Designing a nanobody against an IrrE N-terminal-like domain-containing protein

The target, an IrrE N-terminal-like domain-containing protein from Actinomycetes (possibly a single domain of it): MPDPWSVLGEMRDVVLLRQPIVEPGRYYHSRRAIVLRSGRSLEEERCSLWHELVHAERGDTVCTGWVASATERWVEREAARRAMPLAVMERRLAVASDWDDFVWHMKVPDRWVRFRLTLTHAAERARLERACRWTG

The starting nanobody: EVKLVESGGGLVQPGGSLRLSCAASGFTVSDYFMGWYRQTPGKQRDLVADIILSRLKAYGDSVKGRFTISRDNTKNTVYLQMNSLKPEDTAVYYCARLGVSFFGTDDYWGQGTQVTVSS

Predicted complex (target, then binder):
């Protein structure tokens, strides 16, 4: 399972803060600061951190605070792909007994797993189909 | 134009079976998470089943083992096979194309088909 805190740790100029903000996260380029909403589960934080890391890597100077836009949708897609690589999904599907078991092993919220699956193209879907062993 | 047309609902006795169909046009069903939801009067819509791949399916707890979601990509149609029906399965069943994101959803819904389970 990819670890966004390790990725953050390699970015020596980026600081992480946790504050009671309204959005799931924010990125401030002028300060190289990521702010995550406090009081959430590790699974929710993992996804928010991936999202803000993508902004930080892009050097985005305008933080929309998770407001729907072309940029935010692109970032959301990229973050999901980083959080849930196809090879990891294949391995988890190969051993999972059903949907709930699969989601539990992915360590992200159910909604993110569903979203990631919508991003797959035909060849990727064929790989996932071959990996999935449960019947339903 | 995105369009979803449900069919196959009706009146059935407890223990019976029904097969719902959702004919889709304006998009390819295999590109989206497709689902069946149900709603009783005065309540919110509940997830029954959804599918993005032939094997990657999720079910609501109350229907596991009794209902099966499937799709036929050549007919661009999604199905819900409902077995061992119970009175509590009585509801309007909706087919949906689900848009999933952190910012909200852009779901599309059919008009619904009534399923009534009673003796």
């Amino acid at each position: 399972m990819p670890d966004p805190w390790s990725v953050l740790g390699e970015m020596r100029d980026v600081v992480l803060l946790r504050q009671p903000i309204v959005e799931p996260g924010r990125y401030y380029h002028s300060r190289r600061a990521i702010v995550l909403r406090s009081g959430r589960s590790l699974e929710e934080e993992r996804c928010s951190l991936w999202h803000e890391l993508v902004h930080a890597e892009r050097g985005d100077t305008v933080c929309t605070g998770w407001v729907a836009s072309a940029t935010e949708r692109w970032v959301e897609r990229e973050a999901a792909r980083r959080a849930m690589p196809l090879a990891v999904m294949e391995r988890r599907l190969a051993v999972a007994s059903d949907w709930d078991d699969f989601v539990w092993h992915m360590k992200v919220p159910d909604r993110w797993v569903r979203f990631r699956l919508t991003l797959t193209h035909a060849a990727e879907r064929a790989r996932l189909e071959r990996a999935c062993r449960w019947t339903g | 134009e995105v369009k979803l047309v449900e069919s196959g609902g009706g009146l059935v006795q407890p223990g019976g079976s029904l097969r719902l169909s959702c004919a889709a046009s304006g998009f390819t069903v295999s590109d989206y998470f497709m689902g069946w939801y149900r709603q009783t009067p005065g309540k919110q819509r509940d997830l029954v089943a959804d599918i993005i791949l032939s094997r990657l399916k999720a079910y609501g707890d109350s229907v596991k083992g009794r209902f099966t979601i499937s799709r036929d990509n050549t007919k661009n149609t999604v199905y819900l096979q409902m077995n061992s029906l119970k009175p509590e399965d009585t509801a309007v069943y909706y087919c949906a194309r689900l848009g999933v994101s952190f910012f909200g959803t852009d779901d599309y819904w059919g008009q619904g088909t009534q399923v009534t389970v009673s003796s």

The target site mixes charged residues, including Glu76, Arg111, Arg114, Arg125 and Glu129, with hydrophobic ones such as Trp99, Phe115 and Leu117. These lie in helices, while loops add Trp66, Cys132 and Trp134. Numbering runs sequentially along each chain and follows no antibody scheme.

Every structure and every shift in binding here is computed, not measured. Each round alters the parent, meaning the best design so far.

1. The binder changes Ala58Ser/Phe103Asp add a hydroxyl in CDR2 and trade a CDR3 ring for an acid. The parent cannot be placed reliably on the target, so the old residues' partners are unknown. Would you keep this variant or drop it? Either way; predicted binding hardly shifts, and the parent stays. The variant's placement is also uncertain, so the tie says little about either position.

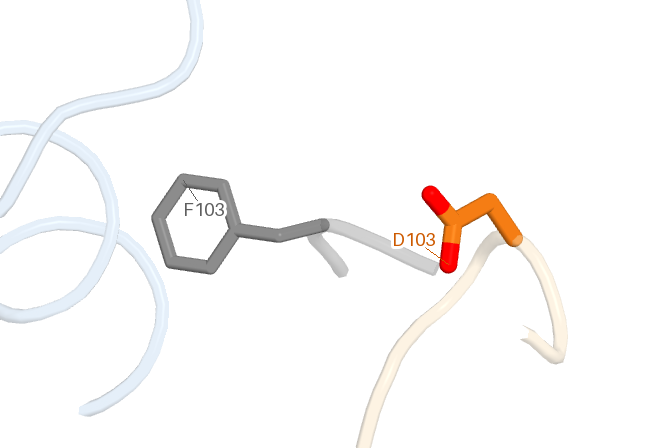
Phe103Asp, with the old binder laid onto the new pose, the old side chain gray and the new one orange; target residues, blue in close-ups, are too distant to be drawn here. Each close-up shows one of several predicted models, with close polar atoms joined by dashes; the discussion ignores those that don't recur across predictions.

2. Phe102Pro replaces an aromatic CDR3 residue, whose contacts are unknown, with one that restricts the backbone. Does it bring about stronger binding than the parent's? No; computed binding roughly matches that of the parent, which is retained. Proline can stiffen a loop, but no dependable binding geometry emerges here.

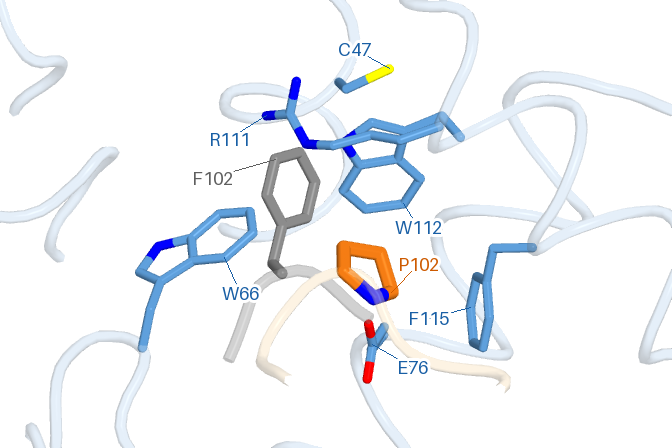
Phe102Pro, with target residues including Trp66, Glu76, Arg111 and Phe115.

3. Ala58Ser now comes alone, at a CDR2 position with no established partner. What's the verdict? Neutral. Predicted binding is essentially unchanged, and alanine stays. The added hydroxyl leaves the binder's placement unresolved.

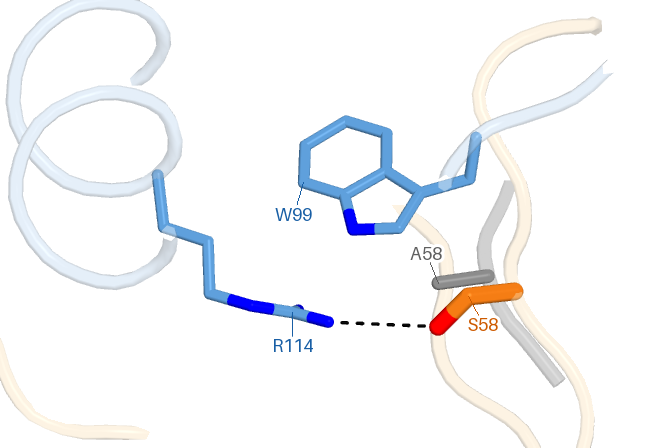
Ala58Ser, with target residues Trp99 and Arg114.

4. Tyr32Asn/Arg55Gly removes a ring from CDR1 and a positive charge from CDR2, neither with known contacts. Does binding get worse or better? Worse, the prediction suggests, so both changes are discarded. Smaller side chains offer less surface and glycine may loosen the loop, but there is no trustworthy structure to confirm either idea.

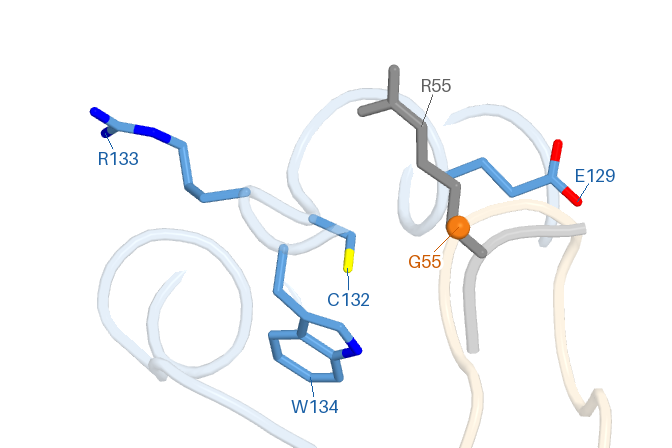
Arg55Gly, with target residues Glu129, Cys132, Arg133 and Trp134.

5. Leu53Lys/Ser101Phe puts a charge into CDR2 and a bulky ring into CDR3, again where the old contacts are undetermined. True or false: the binder no longer binds as well as the parent. True, it is predicted to bind less well, and the parent stands. No reliable contacts explain the loss, which could come from either change.

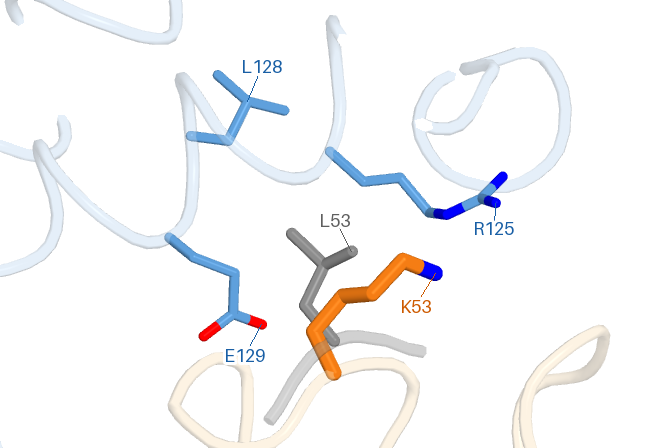
Leu53Lys, with target residues Arg125, Leu128 and Glu129.

6. Leu56Asn swaps a hydrophobic CDR2 side chain of uncertain surroundings for a polar one of similar size. How does it fare against the parent? It fares worse in the model, so leucine remains. Although the variant has no settled placement, this single change suggests that position 56 prefers a nonpolar side chain.

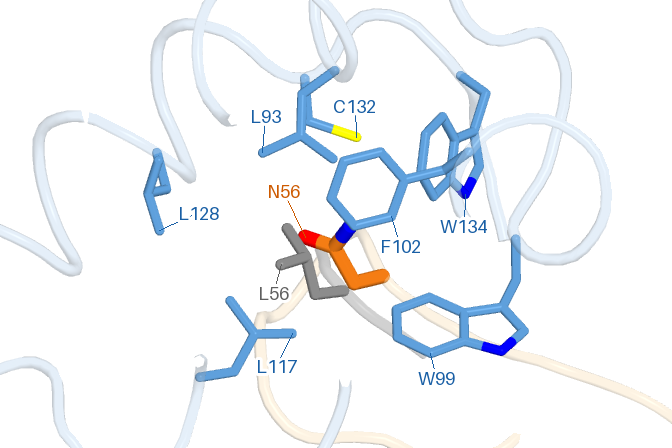
Leu56Asn, with target residues including Leu93, Trp99, Leu117, Leu128 and Trp134.

7. Leu53Arg/Thr105Tyr enlarges one residue in CDR2 and another in CDR3, both without assigned partners. Would you keep it or drop it? Drop it; predicted binding suffers. A positive charge at position 53 again accompanies a loss, but each time a second change is present and the geometry is unclear, so the charge is only a suspect.

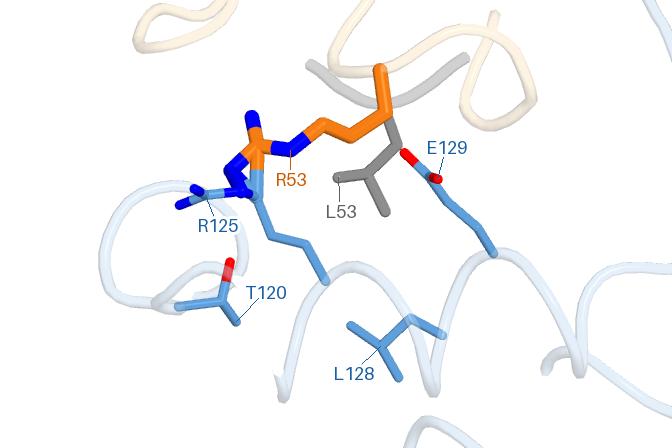
Leu53Arg, with target residues Thr120, Arg125, Leu128 and Glu129.

8. Leu53His/Phe102Tyr brings polar groups to hydrophobic positions in CDR2 and CDR3 whose neighbours are undefined. Does stronger binding result? No; the computed outcome is about level with the parent, which stays. The complex remains too uncertain to show what either ring does.

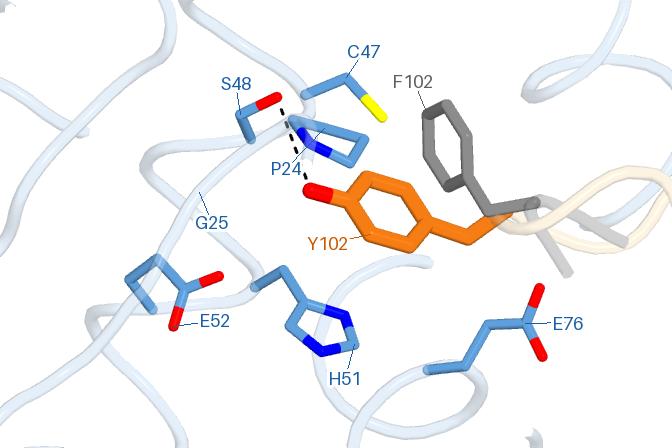
Phe102Tyr, with target residues including Pro24, Cys47, His51 and Glu76.

9. Ile52Phe exchanges a branched CDR2 side chain, with no known contacts, for a larger, flat ring. What's the verdict? Favourable: predicted binding improves greatly, and this variant becomes the parent. The binder now takes up a credible position, with Phe52 resting against the target's helical Leu117 and Thr118. The ring probably covers their nonpolar surfaces better than isoleucine can, helping the surrounding loops settle.

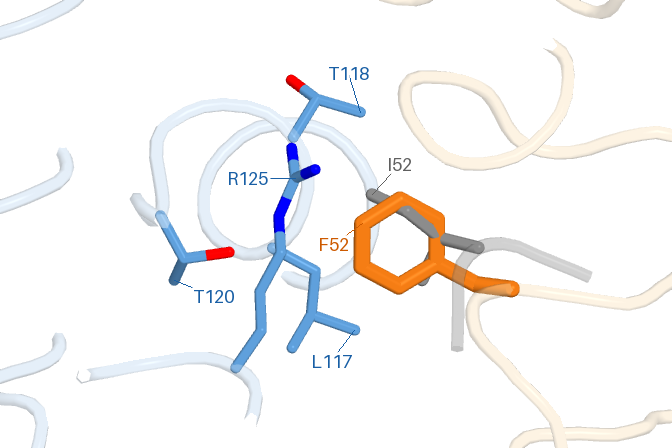
Ile52Phe, with target residues Leu117, Thr118, Thr120 and Arg125.

10. Phe52Gln/Phe103Val replaces the CDR2 ring on target Leu117 and Thr118, along with a CDR3 ring that nestles among target Trp66, Val67, Ala68, Glu72 and Glu76. Can you tell whether binding gets worse or better? Much worse, by prediction, and the parent is kept. The variant loses its defined placement. Polar glutamine and small valine probably cannot reproduce the broad aromatic packing, though their effects cannot be separated.

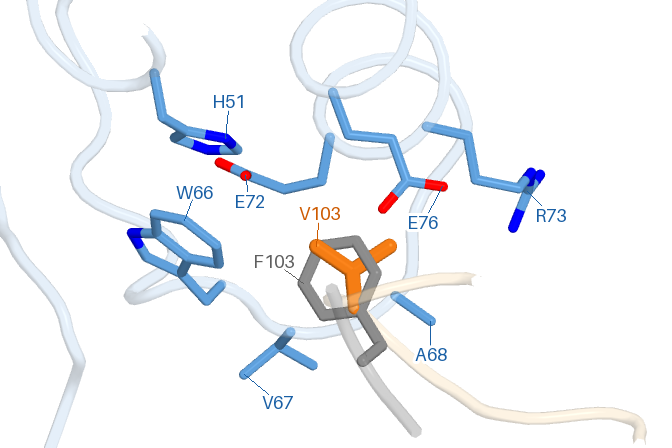
Phe103Val, with target residues including His51, Trp66, Val67, Glu72 and Glu76.

11. Phe52Lys/Leu53Gly alters adjacent CDR2 residues: Phe52 covers target Leu117 and Thr118, and Leu53 lies against target Arg125 and Glu129. True or false: this variant binds less well than the parent. True; modelled binding is far weaker, and the pair is rejected. No dependable arrangement survives. Lysine plausibly suits the nonpolar patch poorly, while glycine leaves no side chain to pack next door.

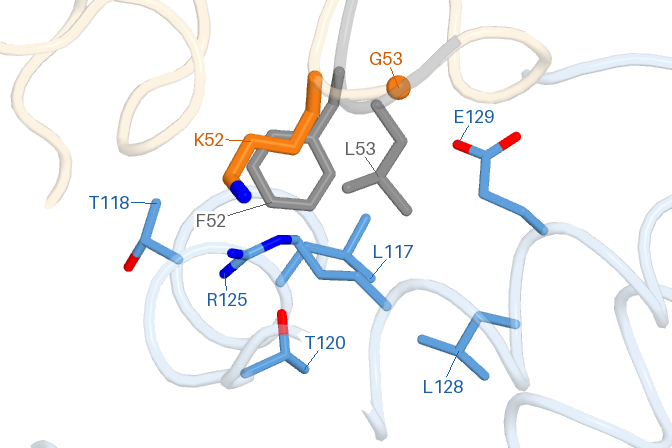
Phe52Lys/Leu53Gly, with target residues including Leu117, Thr118, Arg125 and Glu129.

12. Phe52Lys/Arg55Gly pairs the same ring replacement with a change at CDR2's Arg55, which touches target Cys132, hydrogen-bonds to that residue's backbone, and uses its own backbone to bond with target Glu129. How does this variant compare with the parent? It fares far worse in the prediction and is set aside. Its position on the target becomes uncertain. Every variant that gives up Phe52 shows this collapse, which points to the ring as an anchor, although none removes it alone.

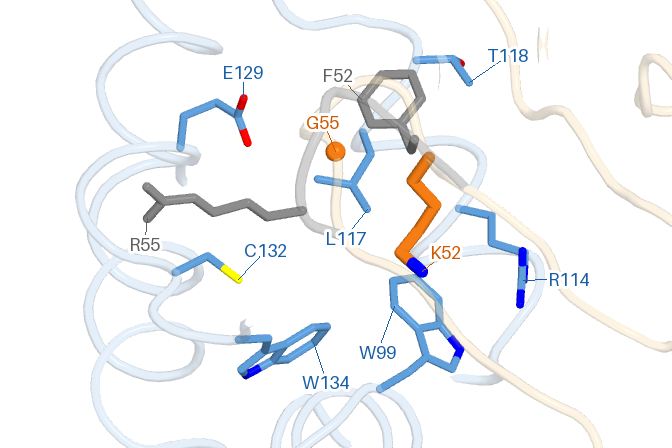
Phe52Lys/Arg55Gly laid onto the parent's pose, with target residues including Leu117, Thr118, Glu129 and Cys132.

13. Leu53Ile/Ser54Ile puts two β-branched residues into CDR2. In the parent, Leu53 leans on target Arg125 and Glu129, and Ser54 hydrogen-bonds to Glu129 through both side chain and backbone. Would you keep the variant or drop it? Drop it; computed binding suffers badly. Ile53 reaches only Arg125, and Ile54 meets target Leu117, Arg125, Leu128 and Glu129 without serine's hydrogen bonds. Elsewhere, binder Leu56 gains contact with target Trp134, but binder Lys57 and Tyr59 lose their bonds to the backbone of target Gly136, and binder Phe103 leaves target Val67. The added packing apparently cannot repay the lost polar contacts.

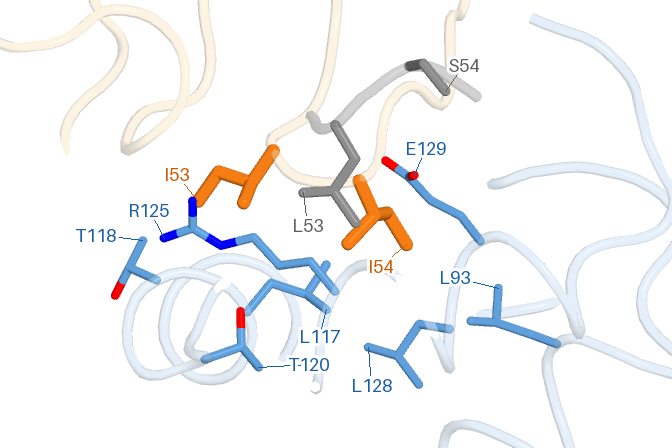
Leu53Ile/Ser54Ile, with target residues including Leu117, Arg125, Leu128 and Glu129.

14. Leu56Phe/Ala58Leu enlarges two nonpolar CDR2 residues: Leu56 contacts target Leu117 and Cys132, and Ala58 contacts target Trp99. Does this bring about stronger binding than the parent's? Yes, stronger binding is predicted, and both changes pass into the new parent. Phe56 gives up Leu117 and sits among target Leu93, Trp99, Leu128, Cys132 and Trp134, while Leu58 stays on Trp99. New backbone hydrogen bonds link binder Arg55 to target Trp134, and binder Gly99 and Val100 to target Arg111. The bonds from binder Lys57 and Tyr59 to target Gly136 disappear, as does the salt bridge from binder Lys64 to target Asp100. Fuller occupation of a hydrophobic pocket likely outweighs those losses. That fits the setback with Leu56Asn, but neither change can take sole credit.

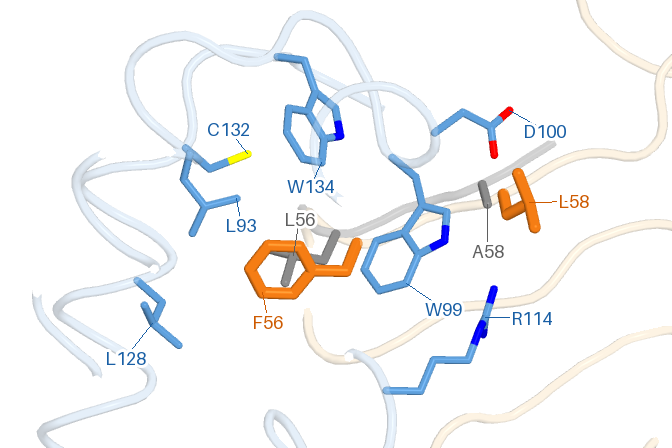
Leu56Phe/Ala58Leu, with target residues including Leu93, Trp99, Leu128, Cys132 and Trp134.

15. Ser101Tyr keeps a hydroxyl in CDR3 but mounts it on a ring. The serine hydrogen-bonds to target Glu76, bonds through its backbone to target Arg111, and touches target Phe115. What's the verdict? Unfavourable, with much weaker predicted binding, so serine stays. Tyr101 retains only the Phe115 contact. Binder Val100 and Phe102 gain packing on target Thr118 and Glu76, respectively, but the backbone bonds from Val100 to target Arg111 and from binder Arg55 to target Glu129 vanish, and binder Phe56 parts from target Leu128. Tyrosine seems too large for this spot, disturbing the fit as far away as CDR2. The earlier loss with Leu53Lys/Ser101Phe is consistent with that reading.

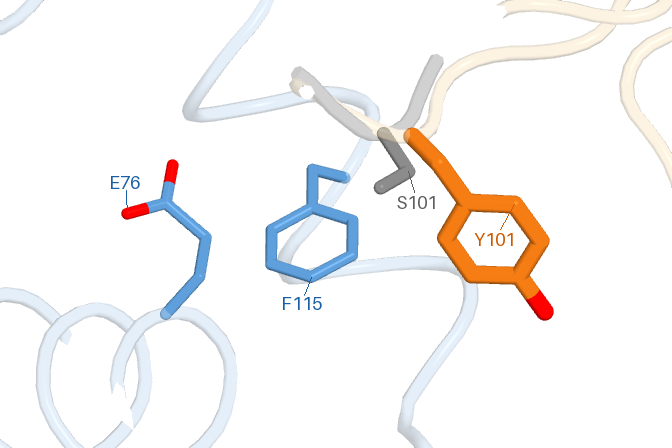
Ser101Tyr, with target residues Glu76 and Phe115.

The best design comes from round 14 and carries Ile52Phe/Leu56Phe/Ala58Leu: EVKLVESGGGLVQPGGSLRLSCAASGFTVSDYFMGWYRQTPGKQRDLVADIFLSRFKLYGDSVKGRFTISRDNTKNTVYLQMNSLKPEDTAVYYCARLGVSFFGTDDYWGQGTQVTVSS

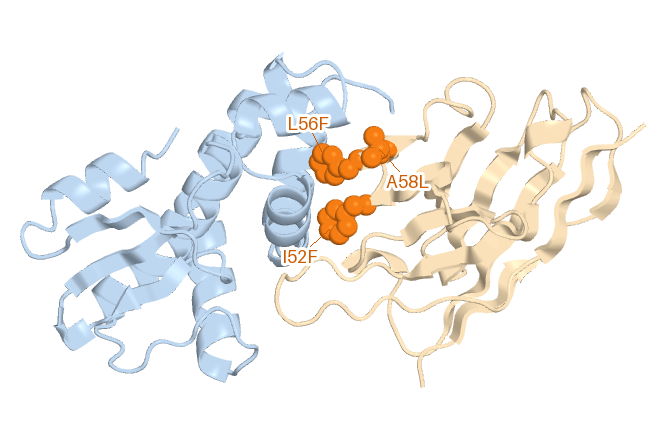
The whole final complex, with the target pale blue, the binder pale orange and the side chains that differ from the start as orange spheres.

This design is predicted to bind far better than the starting nanobody, with moderate confidence in the modelled interface.

The predictions favour large hydrophobic side chains in CDR2. The clearest case is Phe52 on target Leu117 and Thr118. Phe56 and Leu58, supported as a pair, cover the region around target Trp99. Between these anchors, Leu53 rests on target Arg125 and Glu129, while Ser54 and Arg55 supply hydrogen bonds to the target stretch from Glu129 to Trp134.

In CDR3, the predictions favour a small, polar Ser101 that can bond to target Glu76, with the binder backbone from Gly99 to Ser101 engaging target Arg111. Binder Phe102 and Phe103 add aromatic packing around target Trp66. The model also shows salt bridges from binder Asp31 and Asp50 to target Arg125 and Arg114, respectively, and binder Phe33 against target Trp99, Arg114, Leu117 and Thr118, though no round tests these three binder positions.

The changes to avoid, on these predictions, are polar replacements at 52 or 56 and a bulky ring at 101. Paired changes also argue, less directly, against losing the hydroxyl at 54, putting glycine at 53 or 55, or placing a positive charge at 53. Added bulk is favoured where it meets nonpolar target surface and leaves the hydrogen bonds to target Glu76, Arg111 and Glu129 intact.